# Reshaping a minibinder for a nuclear transport factor 2 family protein

The starting design is a 63-residue minibinder with four helical segments and a loop joining the third to the fourth. Its target is a nuclear transport factor 2 family protein from Pseudomonadota, and at the outset it has no reliably predicted way of sitting on that protein. All structures and binding effects described here are computed predictions, not laboratory measurements.

Target sequence: MTAEHMRRAIHAIFEAYQDDDRETVERYIAEDFSFTSPYDDAIDRAAYFERCWPNHKTLNSMAVERIFIDGDSAYVTYTGRNMSGRAFRNTEYFTFNGGKIASIEVYFGPEYKDGHMLPAEIRHPNRMN

Starting binder sequence: MTERERILRSPAFKRLVREAVEMTDEEFEEEVEILRKAGGTFPMVNAELVVELLREKYREGRA

This is the structural model for those sequences.
């Protein structure tokens, strides 16, 4: 897969994520797609769409900053601004196979406000009480 | 500006409201549950506050 095709795929899925365009994301990811983040360890395609995909609904904007490509892999740095107006910076590691995205691993940065880091909060989704 | 005010003014929230006011109560509760479960991709989104505000707007649209 060429570097240009990989860049197009990356930009397309970031745009689709912001535009609530699940169909486009489904076209770019492999059937055996694997997704990893600080909260999810190698979850499959179905679990990704159930647990992670809806997060786009809380996002005001994203901007891809850098794409570094090596072979069939890419590191993407990007910024975002959530619904609260807070900024964040993330890195995602992409692998490609058969012309499709085979896996994504997300590394979170902290939130910022007015140029200063905000403390991270960890929320357990199944907390009792 | 408070976090509440920022959410109310955000384009993403306004889109959520536009979609929600066309929902039945059952559909709306399903949407709220999806939003609660989806928290965590961006560790600092206050999903509870977003859901609270969305419920307020939903109720206003039905009055």
């Amino acid at each position: 897969m060429t570097a240009e095709h990989m860049r197009r795929a990356i930009h397309a899925i970031f745009e689709a994520y912001q535009d609530d365009d699940r169909e486009t994301v489904e076209r770019y990811i492999a059937e055996d797609f694997s997704f990893t983040s600080p909260y999810d360890d190698a979850i499959d395609r179905a679990a990704y769409f159930e647990r992670c995909w809806p997060n786009h609904k809380t996002l005001n904007s994203m901007a891809v900053e850098r794409i570094f490509i090596d072979g069939d892999s890419a590191y993407v740095t990007y910024t975002g601004r959530n619904m609260s107006g807070r900024a964040f910076r993330n890195t995602e590691y992409f692998t490609f196979n058969g012309g499709k995205i085979a896996s994504i691993e997300v590394y979170f940065g902290p939130e910022y406000k007015d140029g200063h880091m905000l403390p991270a909060e960890i929320r357990h989704p199944n907390r009792m009480n | 500006m408070t976090e509440r005010e920022r959410i109310l003014r955000s384009p993403a929230f306004k889109r959520l409201v536009r979609e929600a006011v066309e929902m039945t109560d059952e559909e709306f509760e399903e949407e709220v549950e999806i939003l609660r479960k989806a928290g965590g991709t961006f560790p600092m989104v206050n999903a509870e506050l977003v859901v609270e505000l969305l419920r307020e707007k939903y109720r206003e649209g039905r009055a």

Each candidate is made from the current lead, the best design so far, and is compared with it. Replacements are always in the binder.

## G to A at position 39

This replacement is expected to leave affinity about the same. Alanine adds a methyl group in helix 3 and generally suits a helix better than glycine, but here it only grazes target N55. The starting design remains the current lead.

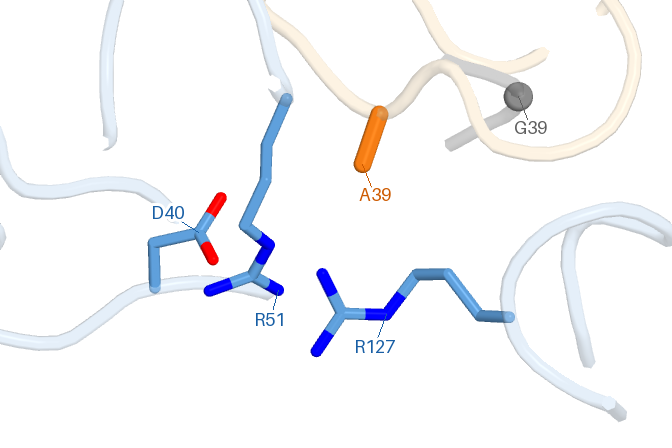
G to A at position 39 near target D40, R51 and R127, with the old binder overlaid on the new pose, the old side chain gray, the new one orange and target residues blue. Each close-up shows one of several predicted models, with close polar atoms joined by dashes; the text goes by what most predictions agree on, which may be fewer bonds.

## E to W at position 19, G to Y at 39, P to M at 43, E to W at 48

Together these replacements are expected to reduce affinity. They add aromatic rings to helices 2, 3 and 4 and remove a loop proline. Neither this candidate nor the current lead has a dependable placement, so contacts cannot explain the difference. None of the changes is kept.

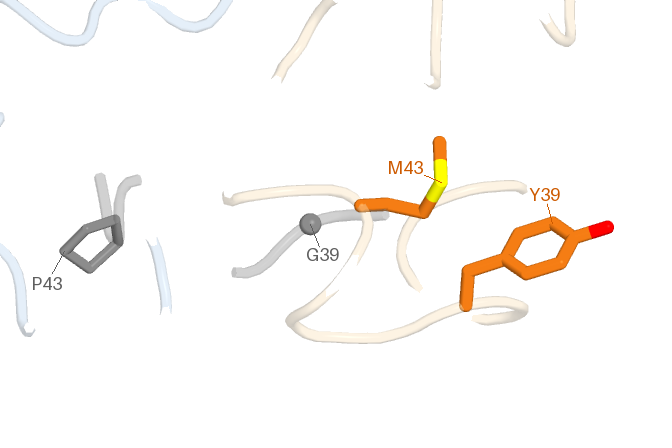
P to M at position 43 and G to Y at 39, with the old binder overlaid on the new pose and no target residue near enough to draw.

## N to D at position 46

Aspartate at this loop position is expected to enhance affinity, and the candidate becomes the current lead. The side chain keeps roughly its size but gains a negative charge, and the binder now has a defined placement, with D46 just reaching target R123. Attraction to that arginine may help, although so light a contact is an incomplete explanation.

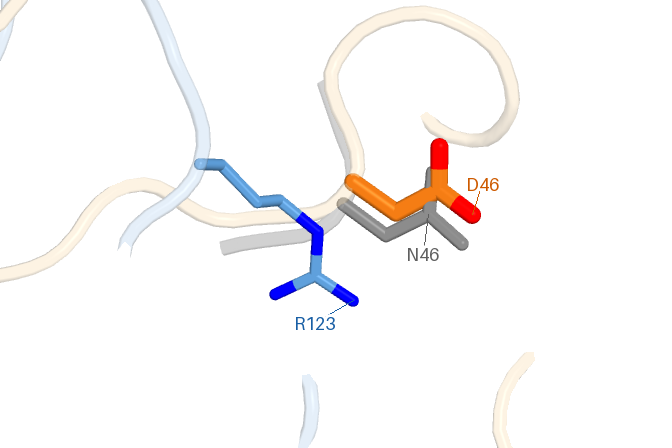
N to D at position 46, with target R123.

## R to I at position 15, A to L at 38, G to L at 39, M to Q at 44

This set is expected to reduce affinity sharply and is discarded. In the current lead, binder A38 rests against target P54 and N55, and binder G39 forms a backbone-to-backbone hydrogen bond with target R51. Binder M44 lies against target Y39 and P125, with backbone hydrogen bonding to Y39 and R123, while binder R15 skims target H56, K57 and L59.

The candidate has no reliable placement. The leucines may crowd the close approach of helix 3, but no replacement is tested alone.

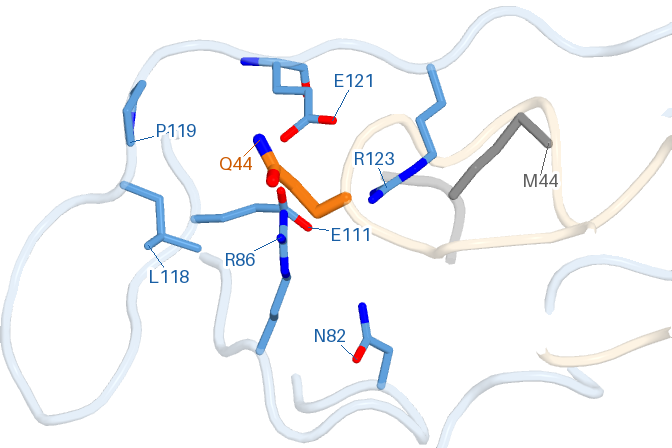
M to Q at position 44, overlaid on the earlier pose near target residues including N82, R86, E111 and R123.

## E to D at position 3, R to K at 6, E to I at 19, G to E at 40

These replacements are expected to reduce affinity greatly, so the current lead stands. Before the change, binder E3 and R6 touch target S84, and binder G40 makes a backbone hydrogen bond to target S37. Binder E19 forms a salt bridge with target K57 while lying near the like-charged D20.

Afterward the binder cannot be placed with confidence. Isoleucine cannot keep the salt bridge, and glutamate may not fit where glycine sits, so either could contribute.

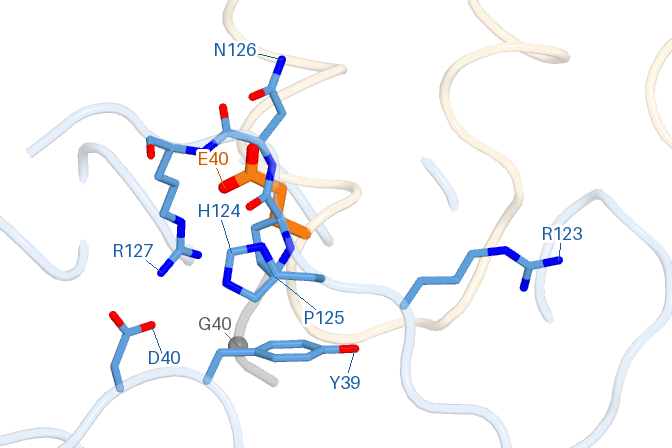
G to E at position 40, overlaid on the earlier pose near target Y39, D40 and R123 through R127.

## F to L at position 13, Y to R at 58

The pair is expected to enhance affinity, and both replacements join the current lead. In helix 2, binder L13 meets target M83 just as phenylalanine does. Binder position 58, in helix 4, has no persistent target contact with either side chain.

The binder shifts. Its R6 gains a salt bridge with target D114, its P11 meets target N60, and its R15 hydrogen-bonds to the backbone of target K57. Binder L16 and E19 lose their hold on K57, and binder K37 loses a backbone hydrogen bond to target R127. The smaller leucine may allow a better seating around M83, but the credit cannot be divided between the two changes.

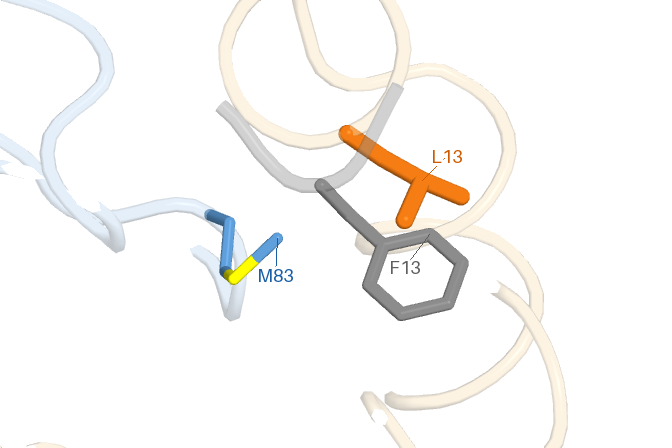
F to L at position 13, with target M83.

## T to Q at position 41, M to W at 44

Enlarging these loop residues is expected to reduce affinity substantially, and neither change is kept. Binder T41 hydrogen-bonds to target N55, whereas Q41 bonds to target Y17, Y48 and E92. Binder M44 has backbone hydrogen bonds to target N82, R86 and E111, of which W44 retains only the link to N82.

As the binder moves, its F42 leaves target N90 and E111, and its R6 loses the bridge to target D114. The new polar contacts apparently do not repay the disturbance to the loop.

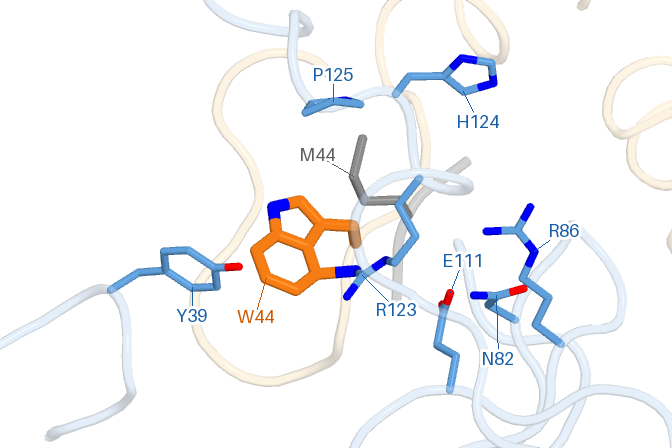
M to W at position 44, with target residues including Y39, N82, R86, E111 and R123.

## I to V at position 7, P to D at 11, R to F at 36, P to R at 43

This candidate is expected to reduce affinity markedly and is set aside. In the current lead, binder I7 lies against target M83 and S84, binder P11 meets target N60, and binder R36 has no lasting contact. Binder P43 nestles among target L59, N82, F88 and E111.

No dependable placement survives. A long, charged arginine plausibly fits poorly where a compact proline shapes the loop, though the other changes may also matter.

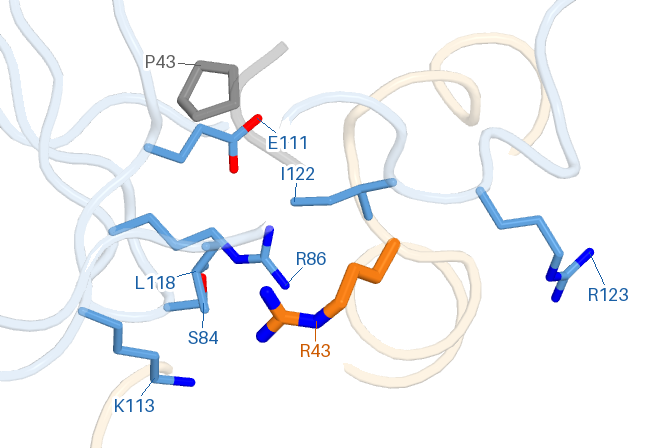
P to R at position 43, overlaid on the earlier pose near target residues including R86, E111 and R123.

## P to H at position 11, L to Y at 13, L to E at 35, F to M at 42

The combination is expected to reduce affinity by a wide margin and is dropped. Binder F42 normally sits among target Y39, F88, N90, F108, G109 and E111, a partly aromatic site suited to its ring. Binder P11, L13 and L35 touch target N60, M83 and K57, respectively.

Although glutamate could in principle pair with target K57, the candidate has no settled placement. Loss of the ring is one possible cause.

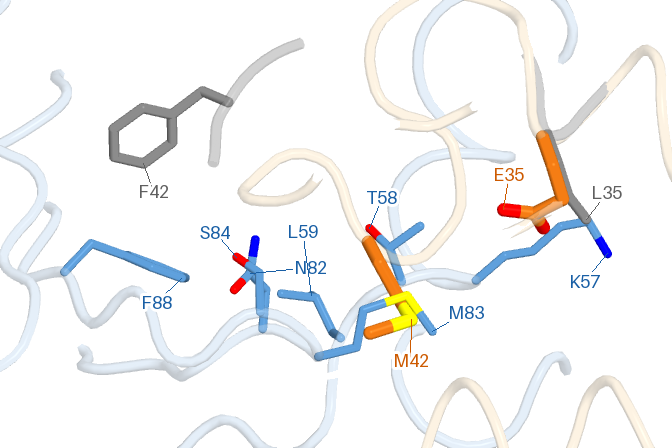
F to M at position 42 and L to E at 35, overlaid on the earlier pose near target residues including K57, M83 and F88.

## T to G at position 41, M to P at 44

These loop replacements are expected to reduce affinity strongly, leaving the current lead in place. Binder G41 lacks the hydroxyl that can bond to target N55 and instead makes a backbone hydrogen bond to target N90. Binder P44 touches target H124 but loses the bonds to target N82, R86 and E111.

Proline has no backbone NH to donate and restricts the chain's shape, which may explain part of the loss. The binder also shifts, separating its L13 from target M83.

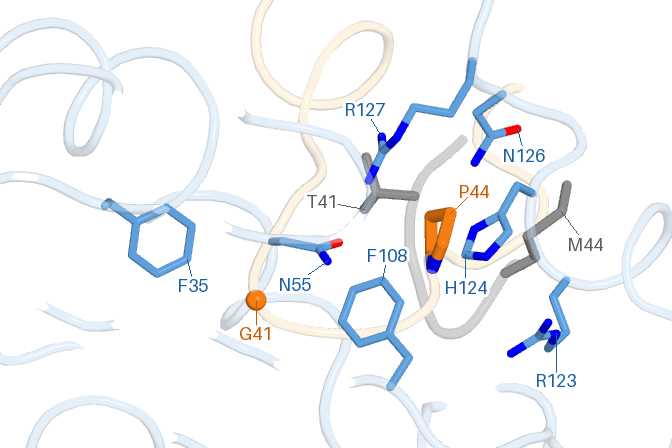
M to P at position 44 and T to G at 41, with target residues including N55, F108 and H124.

## R to K at position 6, L to Y at 35

This pair is expected to reduce affinity steeply and is not carried forward. In the current lead, binder R6 touches target S84 and bridges to D114 despite the nearby positive K113, while binder L35 rests against target K57.

The candidate's placement is uncertain. Since lysine preserves the charge, the bulkier tyrosine in helix 3 is a reasonable suspect, but its effect is not isolated.

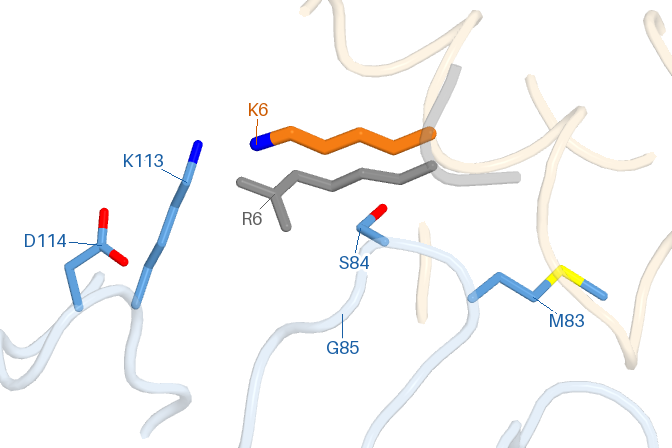
R to K at position 6, with target M83, S84, G85, K113 and D114.

## R to E at position 6

Reversing this charge in helix 1 is expected to reduce affinity, so the current lead keeps arginine. Binder E6 still touches target S84 and removes the repulsion with K113, but it gives up the salt bridge to D114.

The binder shifts, gaining a hydrogen bond from its E3 to target S84, while its R15 and I34 lose target K57 and its F42 loses target Y39. In this setting, the bridge may help hold the binder's orientation.

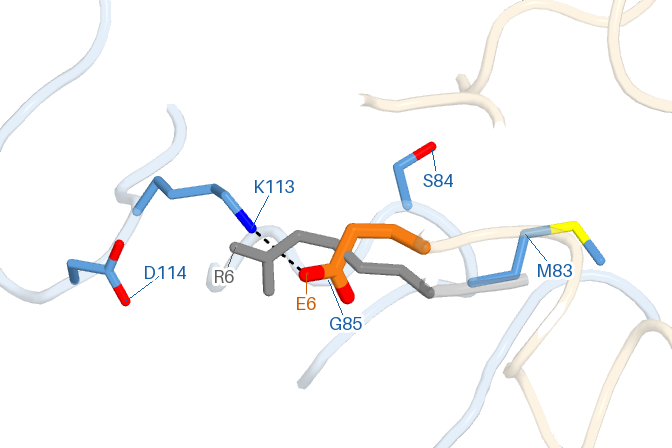
R to E at position 6, with target M83, S84, G85, K113 and D114.

## A to L at position 12, L to Y at 16, G to R at 40, A to T at 47

These larger side chains are expected to reduce affinity greatly, and none is retained. Binder A12 fits against target T58 and M83, with a backbone hydrogen bond to N60. Binder L16 brushes target K57 and M83, binder G40 skims target H124, P125 and R127, and binder A47 makes no regular contact.

The candidate cannot be placed reliably. Crowding at binder position 12 or 40 is a plausible reason.

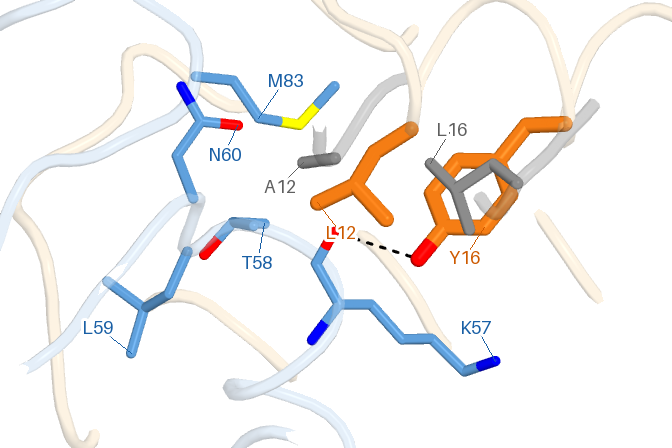
A to L at position 12 and L to Y at 16, with target K57 through N60 and M83.

## E to G at position 3, S to Y at 10, K to T at 37, V to F at 50

Together these are expected to reduce affinity sharply, and the current lead is unchanged. Binder S10 and V50 both border target M83, binder E3 meets target S84, and binder K37 only grazes target N126.

The candidate loses a defined placement. Two new rings may overfill the space around target M83, and glycine may weaken helix 1.

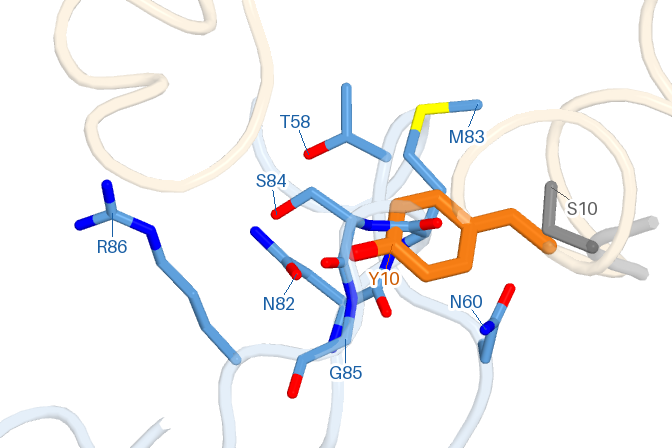
S to Y at position 10, overlaid on the earlier pose near target T58, N60 and N82 through R86.

## G to R at position 39, V to F at 45

This candidate is expected to reduce affinity substantially and is discarded. Unlike the glycine in the current lead, binder R39 touches target Y39 and shares a backbone hydrogen bond with target R51. In the loop, binder F45 keeps valine's contacts with target T58 and M83 but loses S84.

The binder moves, and its R6, P11 and L13 part from target D114, N60 and M83, respectively. The added bulk may lever these helices away, at a cost that a new salt bridge between binder E3 and target R86 does not offset.

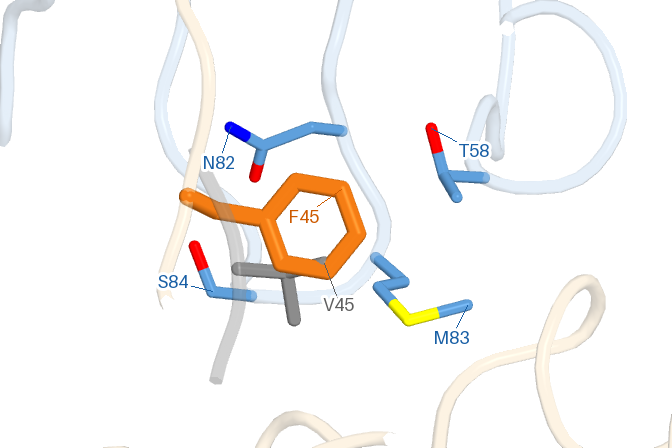
V to F at position 45, with target T58, N82, M83 and S84.

## R to E at position 6, L to F at 13, T to S at 41, F to M at 42

The set is expected to reduce affinity and is not adopted. Binder E6 now bridges to target K113 but faces the negative D114, and binder F13 still meets target M83. Binder S41 trades target N55 for Y17 and F35. Binder M42 keeps target F88 and reaches Y17 and N55, but loses the ring's other partners, including F108 and E111. A poorer loop fit may outweigh the new salt bridge.

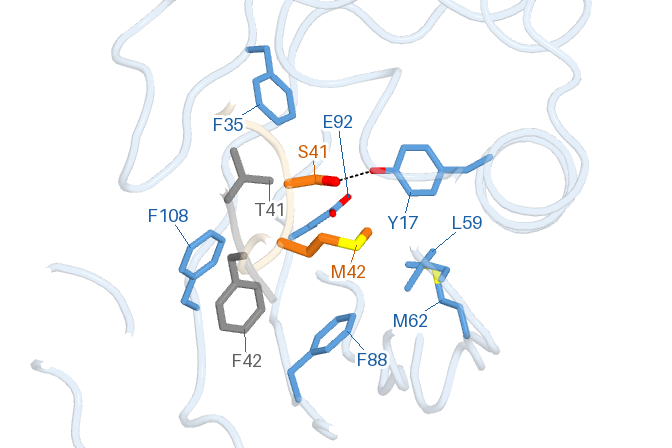
F to M at position 42 and T to S at 41, with target residues including Y17, F35, F88 and F108.

## R to E at position 6, G to A at 39, V to L at 50, G to A at 61

These replacements are expected to enhance affinity, and all four enter the current lead. Binder E6 lies against target S84, G85 and K113, with a like-charge approach to D114 in place of the salt bridge. Binder L50 maintains contact with target M83, and neither alanine consistently touches the target. Binder F42 loses target Y39 and N90, and binder P43 loses target L59.

The contacts do not account for the gain. The alanines may steady helices 3 and 4, and leucine may fit target M83 more snugly. Because E6 alone is unfavorable, the other replacements probably offset or alter its effect.

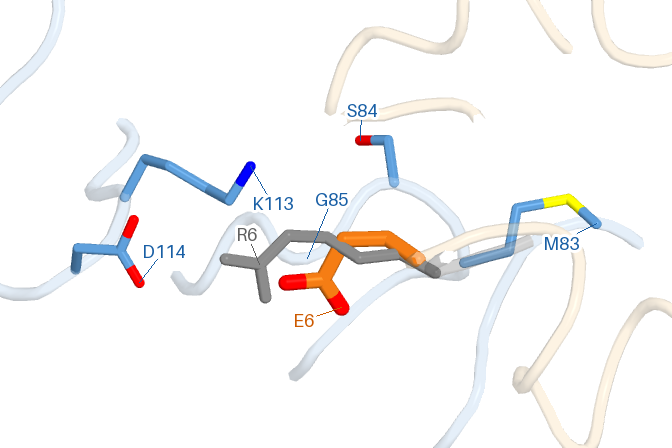
R to E at position 6, shown with target M83, S84, G85, K113 and D114.

## A to T at position 12, P to I at 43

This pair is expected to reduce affinity markedly and is not kept. Binder T12 hydrogen-bonds to target N60 and the L59 backbone and still meets M83, but no longer rests on T58. Binder I43 retains all of proline's partners.

Other losses fall on neighbors: binder R15 loses its bond to target L59, and binder F42 and M44 both lose target E111. The branched side chains may distort the local geometry even while their own contacts look satisfactory.

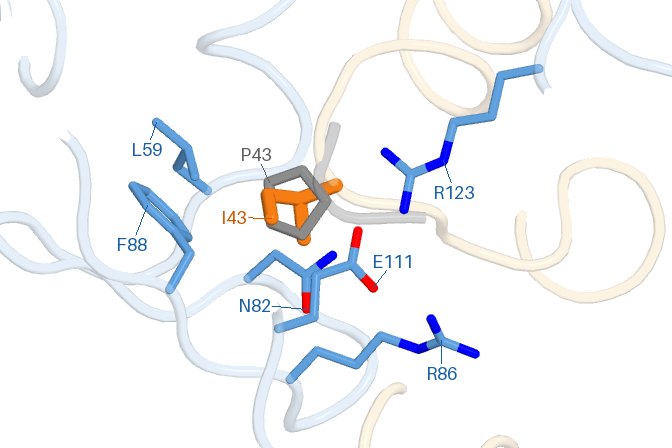
P to I at position 43, with target L59, N82, R86, F88, E111 and R123.

## The resulting design and what the target favors

The best design overall carries R to E at position 6, F to L at 13, G to A at 39, N to D at 46, V to L at 50, Y to R at 58 and G to A at 61. Together they are expected to enhance affinity greatly over the start, and the interface is predicted with confidence.

Final binder sequence: MTEREEILRSPALKRLVREAVEMTDEEFEEEVEILRKAAGTFPMVDAELLVELLREKRREARA

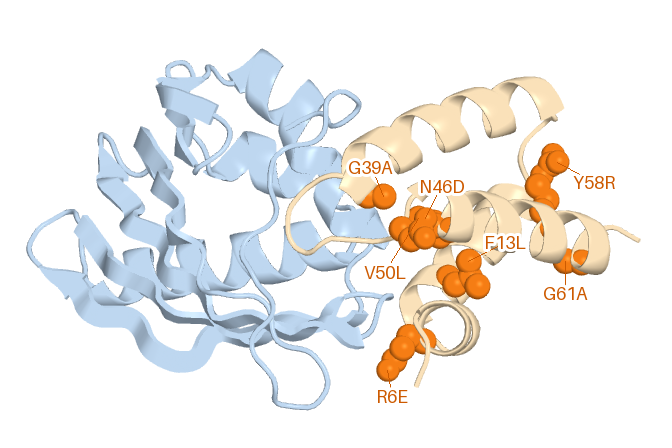
The whole final complex, with the target pale blue, the binder pale orange and side chains that differ from the start as orange spheres.

The predictions favor a close, mostly nonpolar surround for target M83, built from binder I7, S10, A12, L13, V45 and L50. Small residues at binder positions 10 and 12 and medium aliphatic ones at the others appear to suit it. Alongside, binder I34 and L35 rest against target K57, binder E31 pairs with that lysine's charge, and binder R15 bonds to the target L59 backbone.

They also favor preserving binder positions 40 to 44: glycine bonding through the backbone to target R127, threonine bonding to target N55, phenylalanine against target F88 and F108, proline against target N82 and F88, and methionine with backbone bonds to target N82, S84 and E111. Aspartate at binder position 46 is the only replacement predicted to help when tested alone, while the preferred charge at position 6 appears to depend on the accompanying changes.

The predictions argue against adding bulk around target M83, placing large residues at binder positions 39 and 40, or reworking positions 41 to 44. These cautions come from combined replacements, so they identify sensitive regions more firmly than individual causes.